User: The target is a hemerythrin-like domain-containing protein from Hyphomicrobiales.

Target sequence: MNFHQVLTPRQNAEDFVHRIEGIIGTVALDCGCRERVNDALHRFAAMEKQRETRRHLLSSRQHRDAIAALMDLLAELEEISWQDSDRPVFAELAHLFDDIAEHAMRGAEDLRMMAAEAPAD

Starting minibinder: DDDLNTEGLSPAEAKAKRKARRRKGLRLILEHFRALKANIHNDAAIRIIIGEARAVGERYGLMDFFNKAVKAFRNQKAQ

Folding the sequences together gives this model.
Amino acid sequence: MNFHQVLTPRQNAEDFVHRIEGIIGTVALDCGCRERVNDALHRFAAMEKQRETRRHLLSSRQHRDAIAALMDLLAELEEISWQDSDRPVFAELAHLFDDIAEHAMRGAEDLRMMAAEAPAD
Amino acid sequence: DDDLNTEGLSPAEAKAKRKARRRKGLRLILEHFRALKANIHNDAAIRIIIGEARAVGERYGLMDFFNKAVKAFRNQKAQ
């Protein structure tokens, strides 16, 4: 029984193009038609790669914005003098820090994905 | 509202009472923020919890803090 690995959108588009090129190679097309179809498939793959890169950039910016909003909440809380009787609030503050850490990690993952992709230039 | 009444209190006591009330309101809004996260996929629950948190913001004079908490939640939900 074969298990199929989940592919990234970029890997899927490249694999799709290669599969279509194989199918086209079995069809009796003249050289000009085959070249035009292959050019369109490669332009499609390049556009999908650009869309994937844009998605990661936008996601990283969303994580940055989430961190900024959480920092605004923390700023409001830090202006207040807390007493020993306020121990439950420290648990809520810790949750806010946990949220910030998660967004930072996910934003870094987005940027690492972009760094692993071939440069457009 | 008895939480707002400072009659008969010294200036220091009245200030302490106002600070304690503000801390209570902030804690309540943070509890609702955590509840929103726990229910992030339940739109009906989200609507109810936001309404309850808004009422806390209004009662405790913390509408700016409430708005910041909702903004932080919406940034998380959009992801």

Model: The structures and binding effects discussed here are computed predictions, not experimental measurements.

User: What happens with the binder edits Arg34Pro, Ala72Ile and Asn75Ser together?

Model: Predicted binding stays about the same, so the starting design remains the template, the best design so far. Ile72 extends from target Ala69 to Leu70 and Leu73, but Pro34 loses the salt bridge to target Glu92 and Ser75 leaves target Ala66. Gains and losses may cancel.

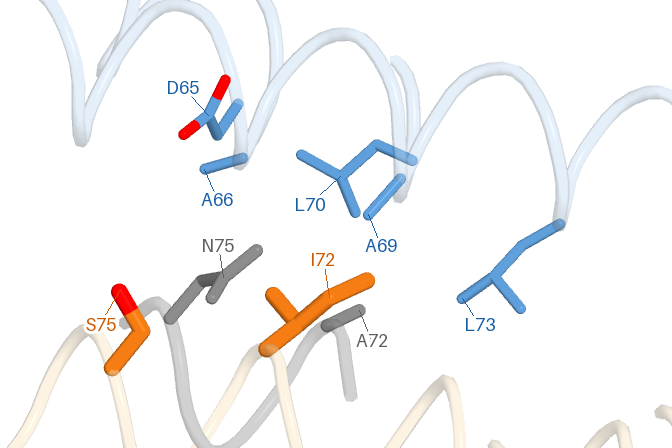
Ala72Ile and Asn75Ser near target Ala66, Ala69, Leu70 and Leu73, with old side chains gray, new ones orange and target residues blue. The close-ups each come from a single predicted structure, whose polar contacts are dashed; a bond that most other predictions lack is treated as absent in the text.

User: What about Arg23Leu, in helix 1?

Model: This edit is predicted to boost binding and joins the template. Arginine's salt bridge to target Asp86 gives way to leucine packing against target Ile80 and Asp84, and binder Lys19 now pairs with that Asp84. Covering a hydrophobic loop residue may be worth more than the old charge pair.

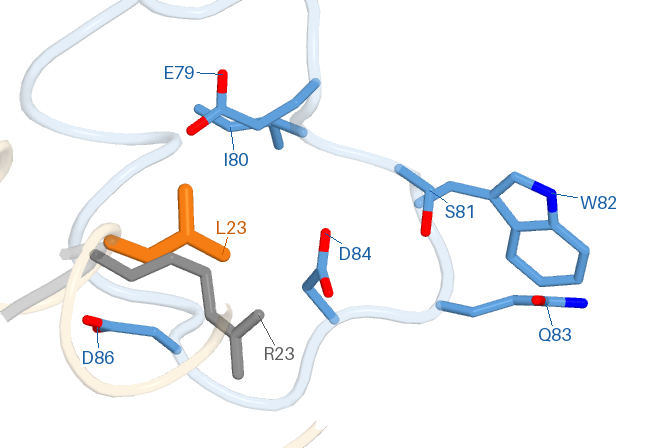
Arg23Leu beside target Ile80, Asp84 and Asp86.

User: And Phe33Ile, further along that helix?

Model: It is predicted to be harmful, so Phe33 stays. The ring lies against target Leu70 and Leu96, whereas isoleucine makes no lasting contact, probably because it is too short to reach them.

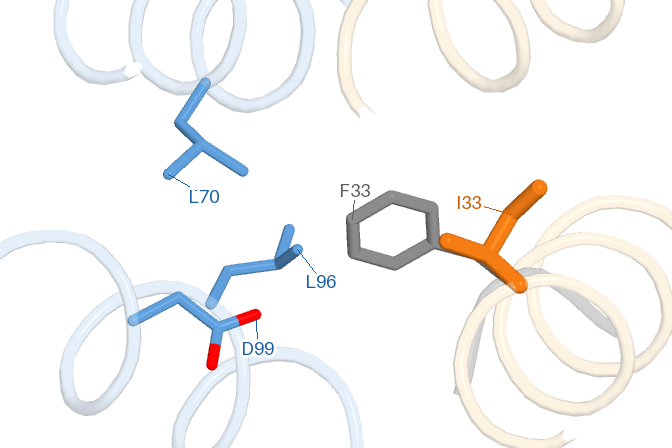
Phe33Ile with target Leu70, Leu96 and Asp99.

User: How does Asn75Ile fare in helix 3?

Model: It is predicted to be helpful and is carried forward. In the template, asparagine only grazes target Asp65, Ala66 and Ala69, while isoleucine settles against the first two. A nonpolar side chain seems to suit the surface around the small alanine.

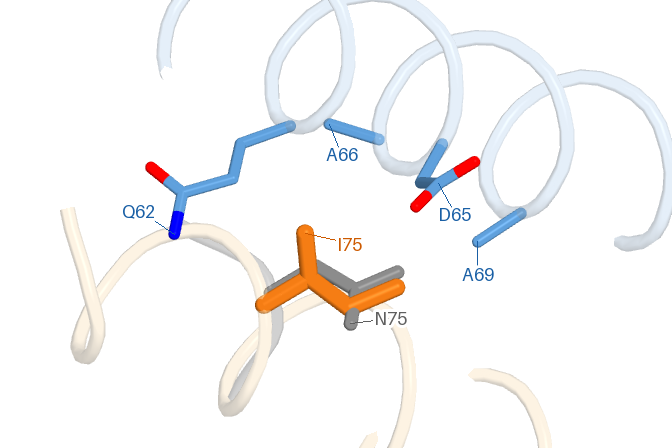
Asn75Ile facing target Asp65, Ala66 and Ala69.

User: What do Arg27Ala, Ile75Lys and Gln79Arg do?

Model: Together they are predicted to diminish binding, and the template stands. Ala27 still touches target Pro88 and Val89 but cannot pair with Asp86. Lys75 moves from target Asp65 and Ala66 to Ala69, and the terminal Arg79 loses glutamine's hydrogen bonds to target His63 and the Gln62 backbone. Any of these losses could contribute.

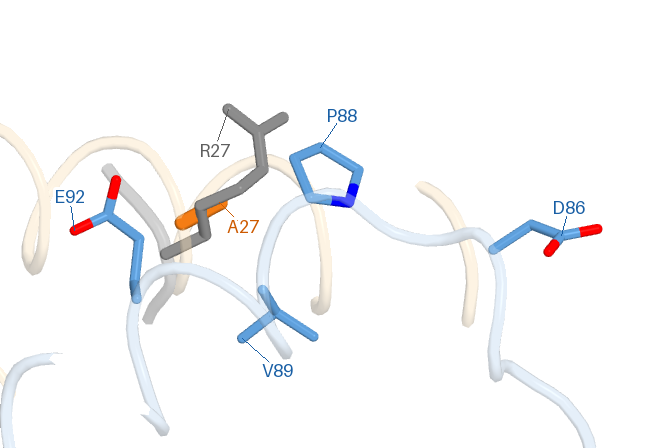
Arg27Ala near target Asp86, Pro88 and Val89.

User: What about Asn42Asp?

Model: The edit is predicted to be harmless, but is not kept. This binder loop position has no steady contact with the target in either form, which probably explains its indifference to charge.

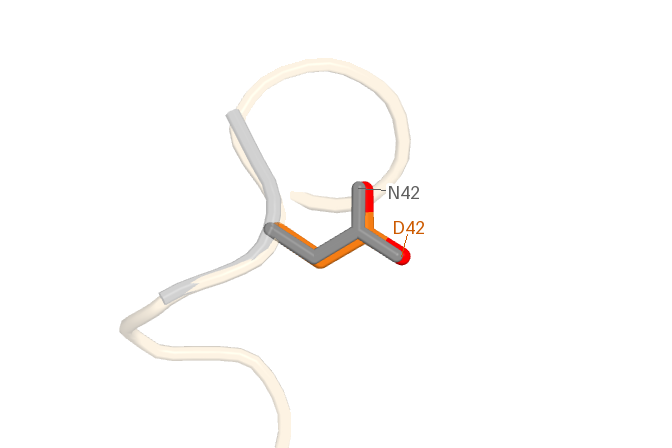
Asn42Asp, with no target residue close enough to draw.

User: And Arg27Trp, in helix 1?

Model: It is predicted to diminish binding sharply, so Arg27 remains. Tryptophan preserves packing with target Pro88 and Val89 but gives up the Asp86 salt bridge, and binder Glu31 loses contact with target Glu92. Alanine also loses that bridge, suggesting that packing cannot replace the positive charge here.

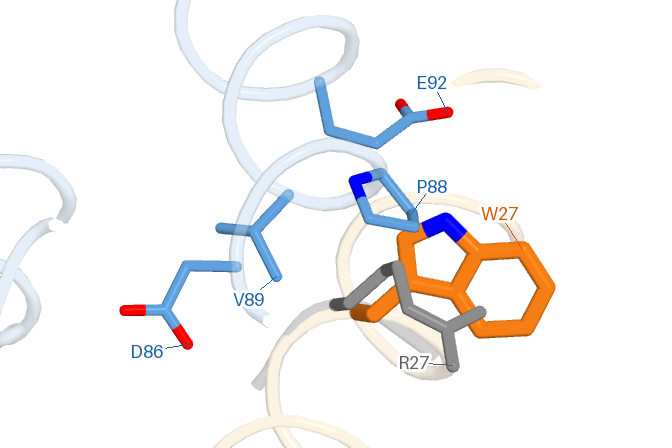
Arg27Trp beside target Asp86, Pro88, Val89 and Glu92.

User: How do Arg22Lys, Glu31Arg and Lys68Leu fare together?

Model: The combination is predicted to be harmful and is dropped. Arg22 in helix 1 forms salt bridges with target Glu76 and Glu79, while lysine merely brushes the latter. Leu68 trades another bridge to target Glu76 for packing on Asp72 and Leu73. Arg31 removes a like-charge pairing with target Glu92 but hardly touches it. The lost bridges plausibly outweigh the gains.

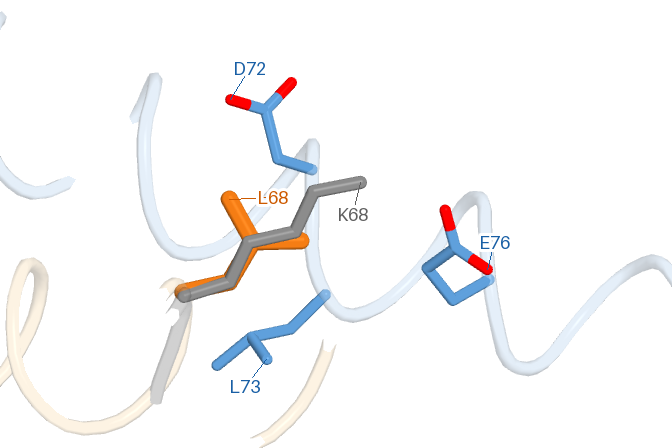
Lys68Leu with target Asp72, Leu73 and Glu76.

User: What does Ala72Ile do alone?

Model: It is predicted to be neutral, leaving the template as it is. Isoleucine again adds target Leu70 and Leu73 to its Ala69 contact, but binder Ile75, one turn away, loses its hold on target Asp65 and Ala66. One patch of packing appears to replace another.

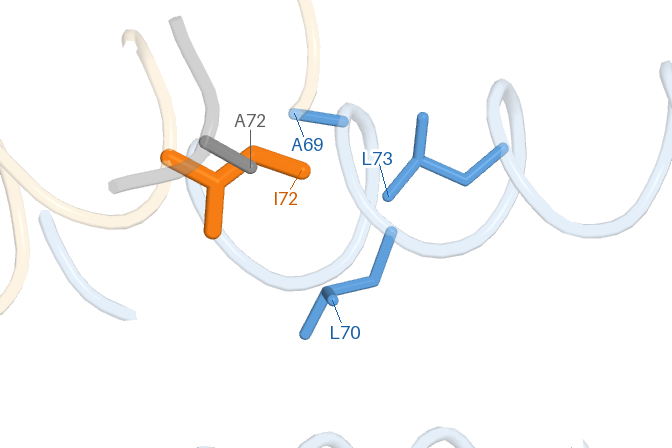
Ala72Ile facing target Ala69, Leu70 and Leu73.

User: And Arg22Met?

Model: This one is predicted to be very harmful, and Arg22 stays. Methionine is long but uncharged, losing the salt bridges to target Glu76 and Glu79 without finding another partner. Given that lysine also fails to form them, arginine's reach and broad charged tip may both matter.

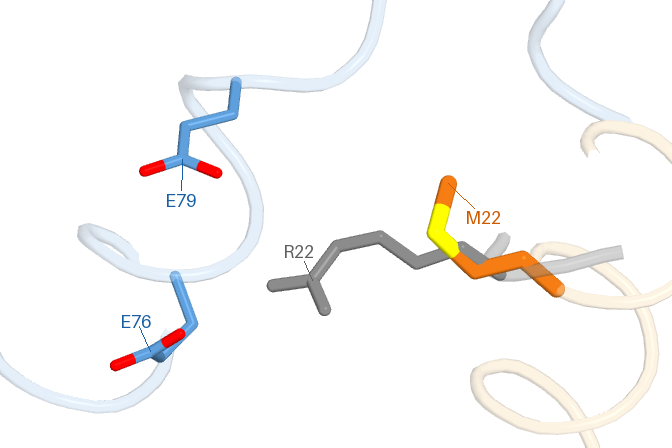
Arg22Met near target Glu76 and Glu79.

User: What comes of Lys24Ile, Leu26Ile and Gln76Ile?

Model: The trio is predicted to boost binding, and all three enter the template. Binder position 26 shifts from target Leu77 to Glu76, and binder Leu30 gains target Leu93. Position 24 only skims target Asp86 before and after, while Ile76 exchanges packing on target His103 for light contacts with Ala66, Leu70 and His103. Salt bridges from binder Arg22 to target Glu79 and binder Lys68 to target Glu76 disappear. These contacts do not clearly explain the gain, and no single edit can take credit.

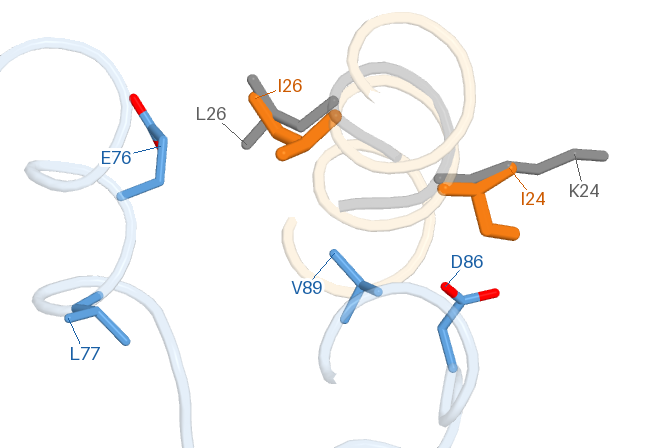
Leu26Ile and Lys24Ile with target Glu76, Leu77 and Asp86.

User: What about Gln79Thr, at the binder's tail?

Model: It is predicted to be harmless, and the template is unchanged. Threonine still rests against target Gln62 without glutamine's hydrogen bond to its backbone, so that bond seems dispensable.

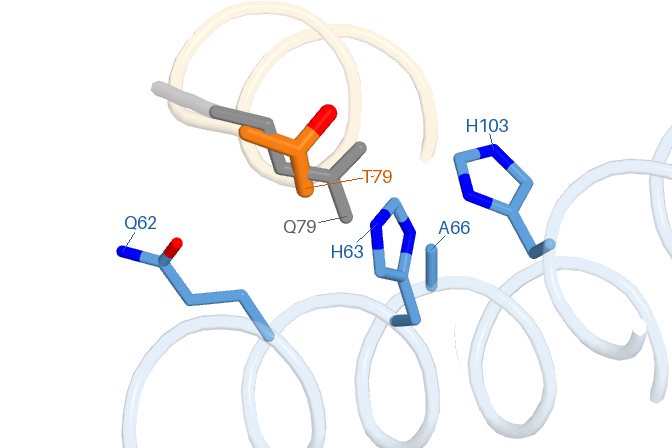
Gln79Thr beside target Gln62 and His63.

User: How does the trial of Arg34Lys, Lys68Thr and Ala69Leu turn out?

Model: These edits are predicted to diminish binding greatly, and none is kept. Lys34 retains the salt bridge to target Glu92 but loses packing on His95. Thr68 lies against target Asp72 and Leu73 and hydrogen-bonds to Glu76, while Leu69, like alanine, scarcely meets target Leu73. Target Glu76 also loses its contacts with binder Arg22 and Ile26. That rearrangement or the missing histidine contact could be responsible.

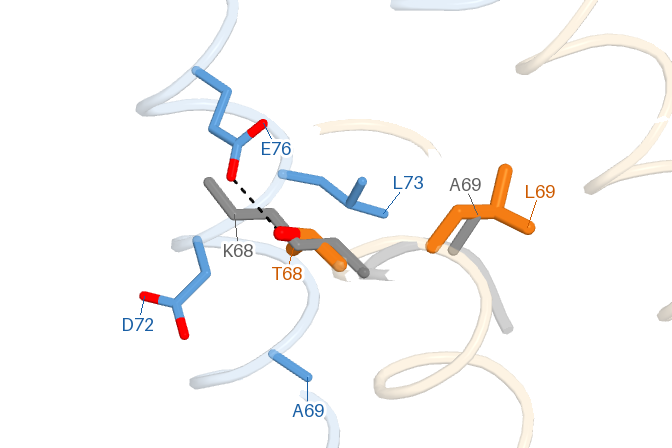
Lys68Thr and Ala69Leu near target Asp72, Leu73 and Glu76.

User: And Glu31Gln, in helix 1?

Model: Little change in binding is predicted, so Glu31 stays. Glutamine keeps the packing against target Glu92 and removes the like charge, suggesting that any repulsion there costs little.

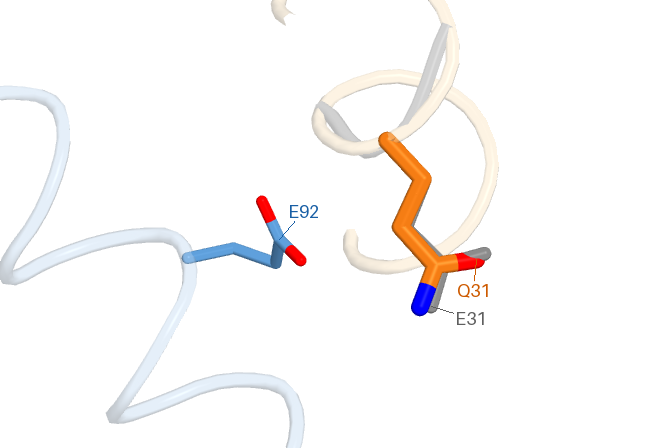
Glu31Gln next to target Glu92.

User: What does Ile76Met do in helix 3?

Model: It is predicted to be neutral and is not adopted. Both side chains only brush target Ala66, Leu70 and His103, and methionine's added touch on target Asp99 is just as faint.

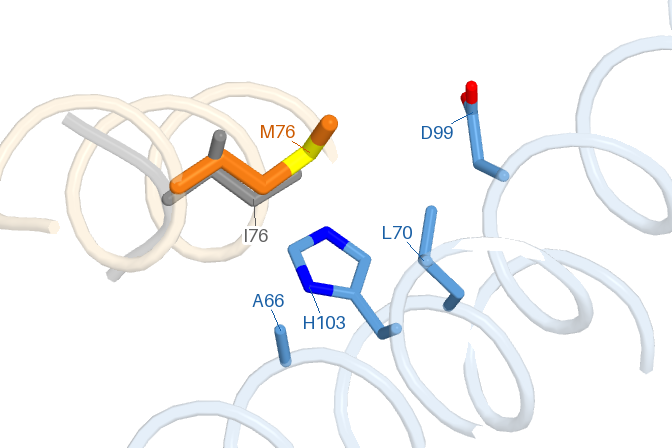
Ile76Met among target Ala66, Leu70, Asp99 and His103.

User: And Phe65Tyr, earlier in that helix?

Model: Tyrosine is predicted to be harmless, though the template keeps phenylalanine. Either ring sits against target Leu73 and Glu76. Tyrosine adds a hydrogen bond to that leucine's backbone, perhaps only repaying the cost of taking its hydroxyl out of water.

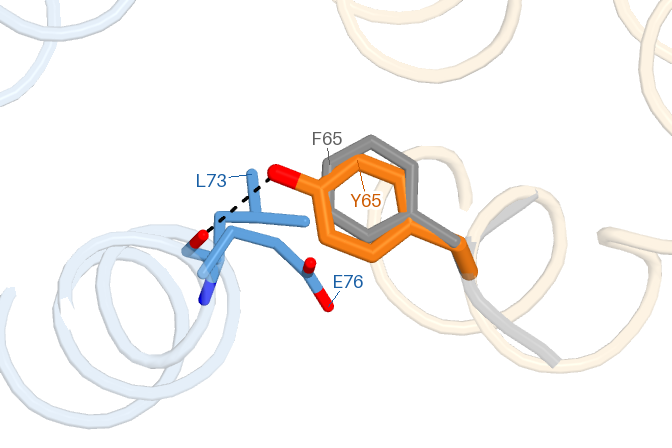
Phe65Tyr against target Leu73 and Glu76.

User: What about Gln79Leu?

Model: Predicted binding holds about level, and Gln79 remains. Leucine loses the hydrogen bond to the target's Gln62 backbone but packs against Gln62 and His63. As with threonine, the tail appears tolerant.

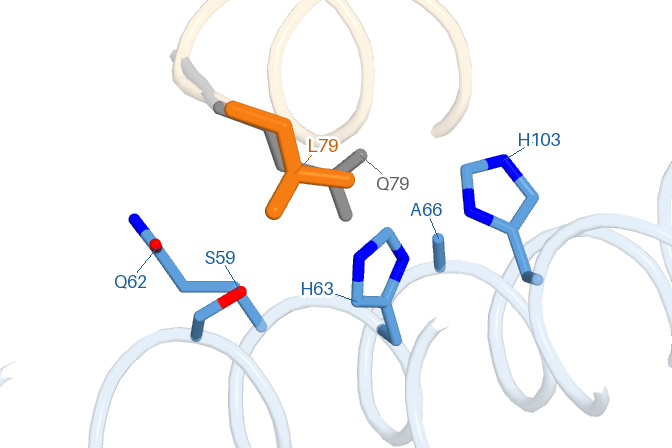
Gln79Leu near target Gln62 and His63.

User: Which design is best overall?

Model: The template carrying Arg23Leu, Lys24Ile, Leu26Ile, Asn75Ile and Gln76Ile ranks highest. It is predicted to bind far better than the start, with a confidently modelled interface.

Its sequence: DDDLNTEGLSPAEAKAKRKARRLIGIRLILEHFRALKANIHNDAAIRIIIGEARAVGERYGLMDFFNKAVKAFRIIKAQ

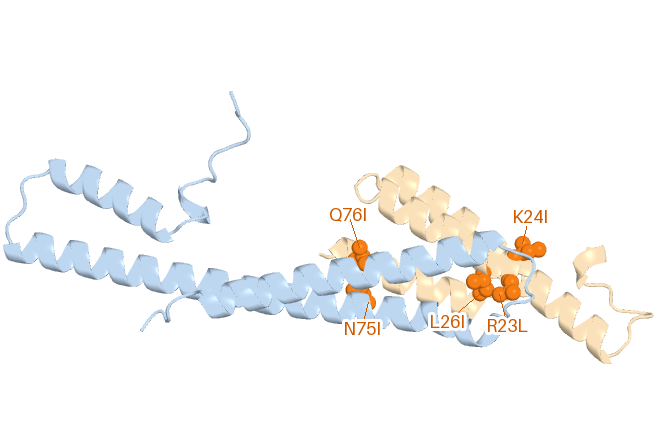
The whole final complex, with the target pale blue, the binder pale orange and side chains that differ from the start as orange spheres.

User: What does this target want from a binder?

Model: The predictions favor hydrophobic packing bordered by positive charges that meet the target's acidic residues. In binder helix 1, Arg22 pairs with target Glu76 and Arg27 with target Asp86. Binder Lys19, Arg34 and Lys37 add bridges to target Asp84, Glu92 and Asp99, respectively, though no trial isolates them.

For packing, they favor leucine at binder position 23 against target Ile80, phenylalanine at 33 against target Leu70 and Leu96, and isoleucine at 75 against target Asp65 and Ala66. Binder Leu30 covers target Leu93 and Leu96, and either aromatic ring tried at binder position 65 suits target Leu73. The binder's isoleucines at 24, 26 and 76 are supported only as a group.

The predictions argue against uncharged replacements for binder Arg22 or Arg27 and against shortening Phe33. The single edits at binder positions 31, 42, 65, 72, 76 and 79 are tolerated without predicted benefit, so an extra contact alone is no assurance of a better design.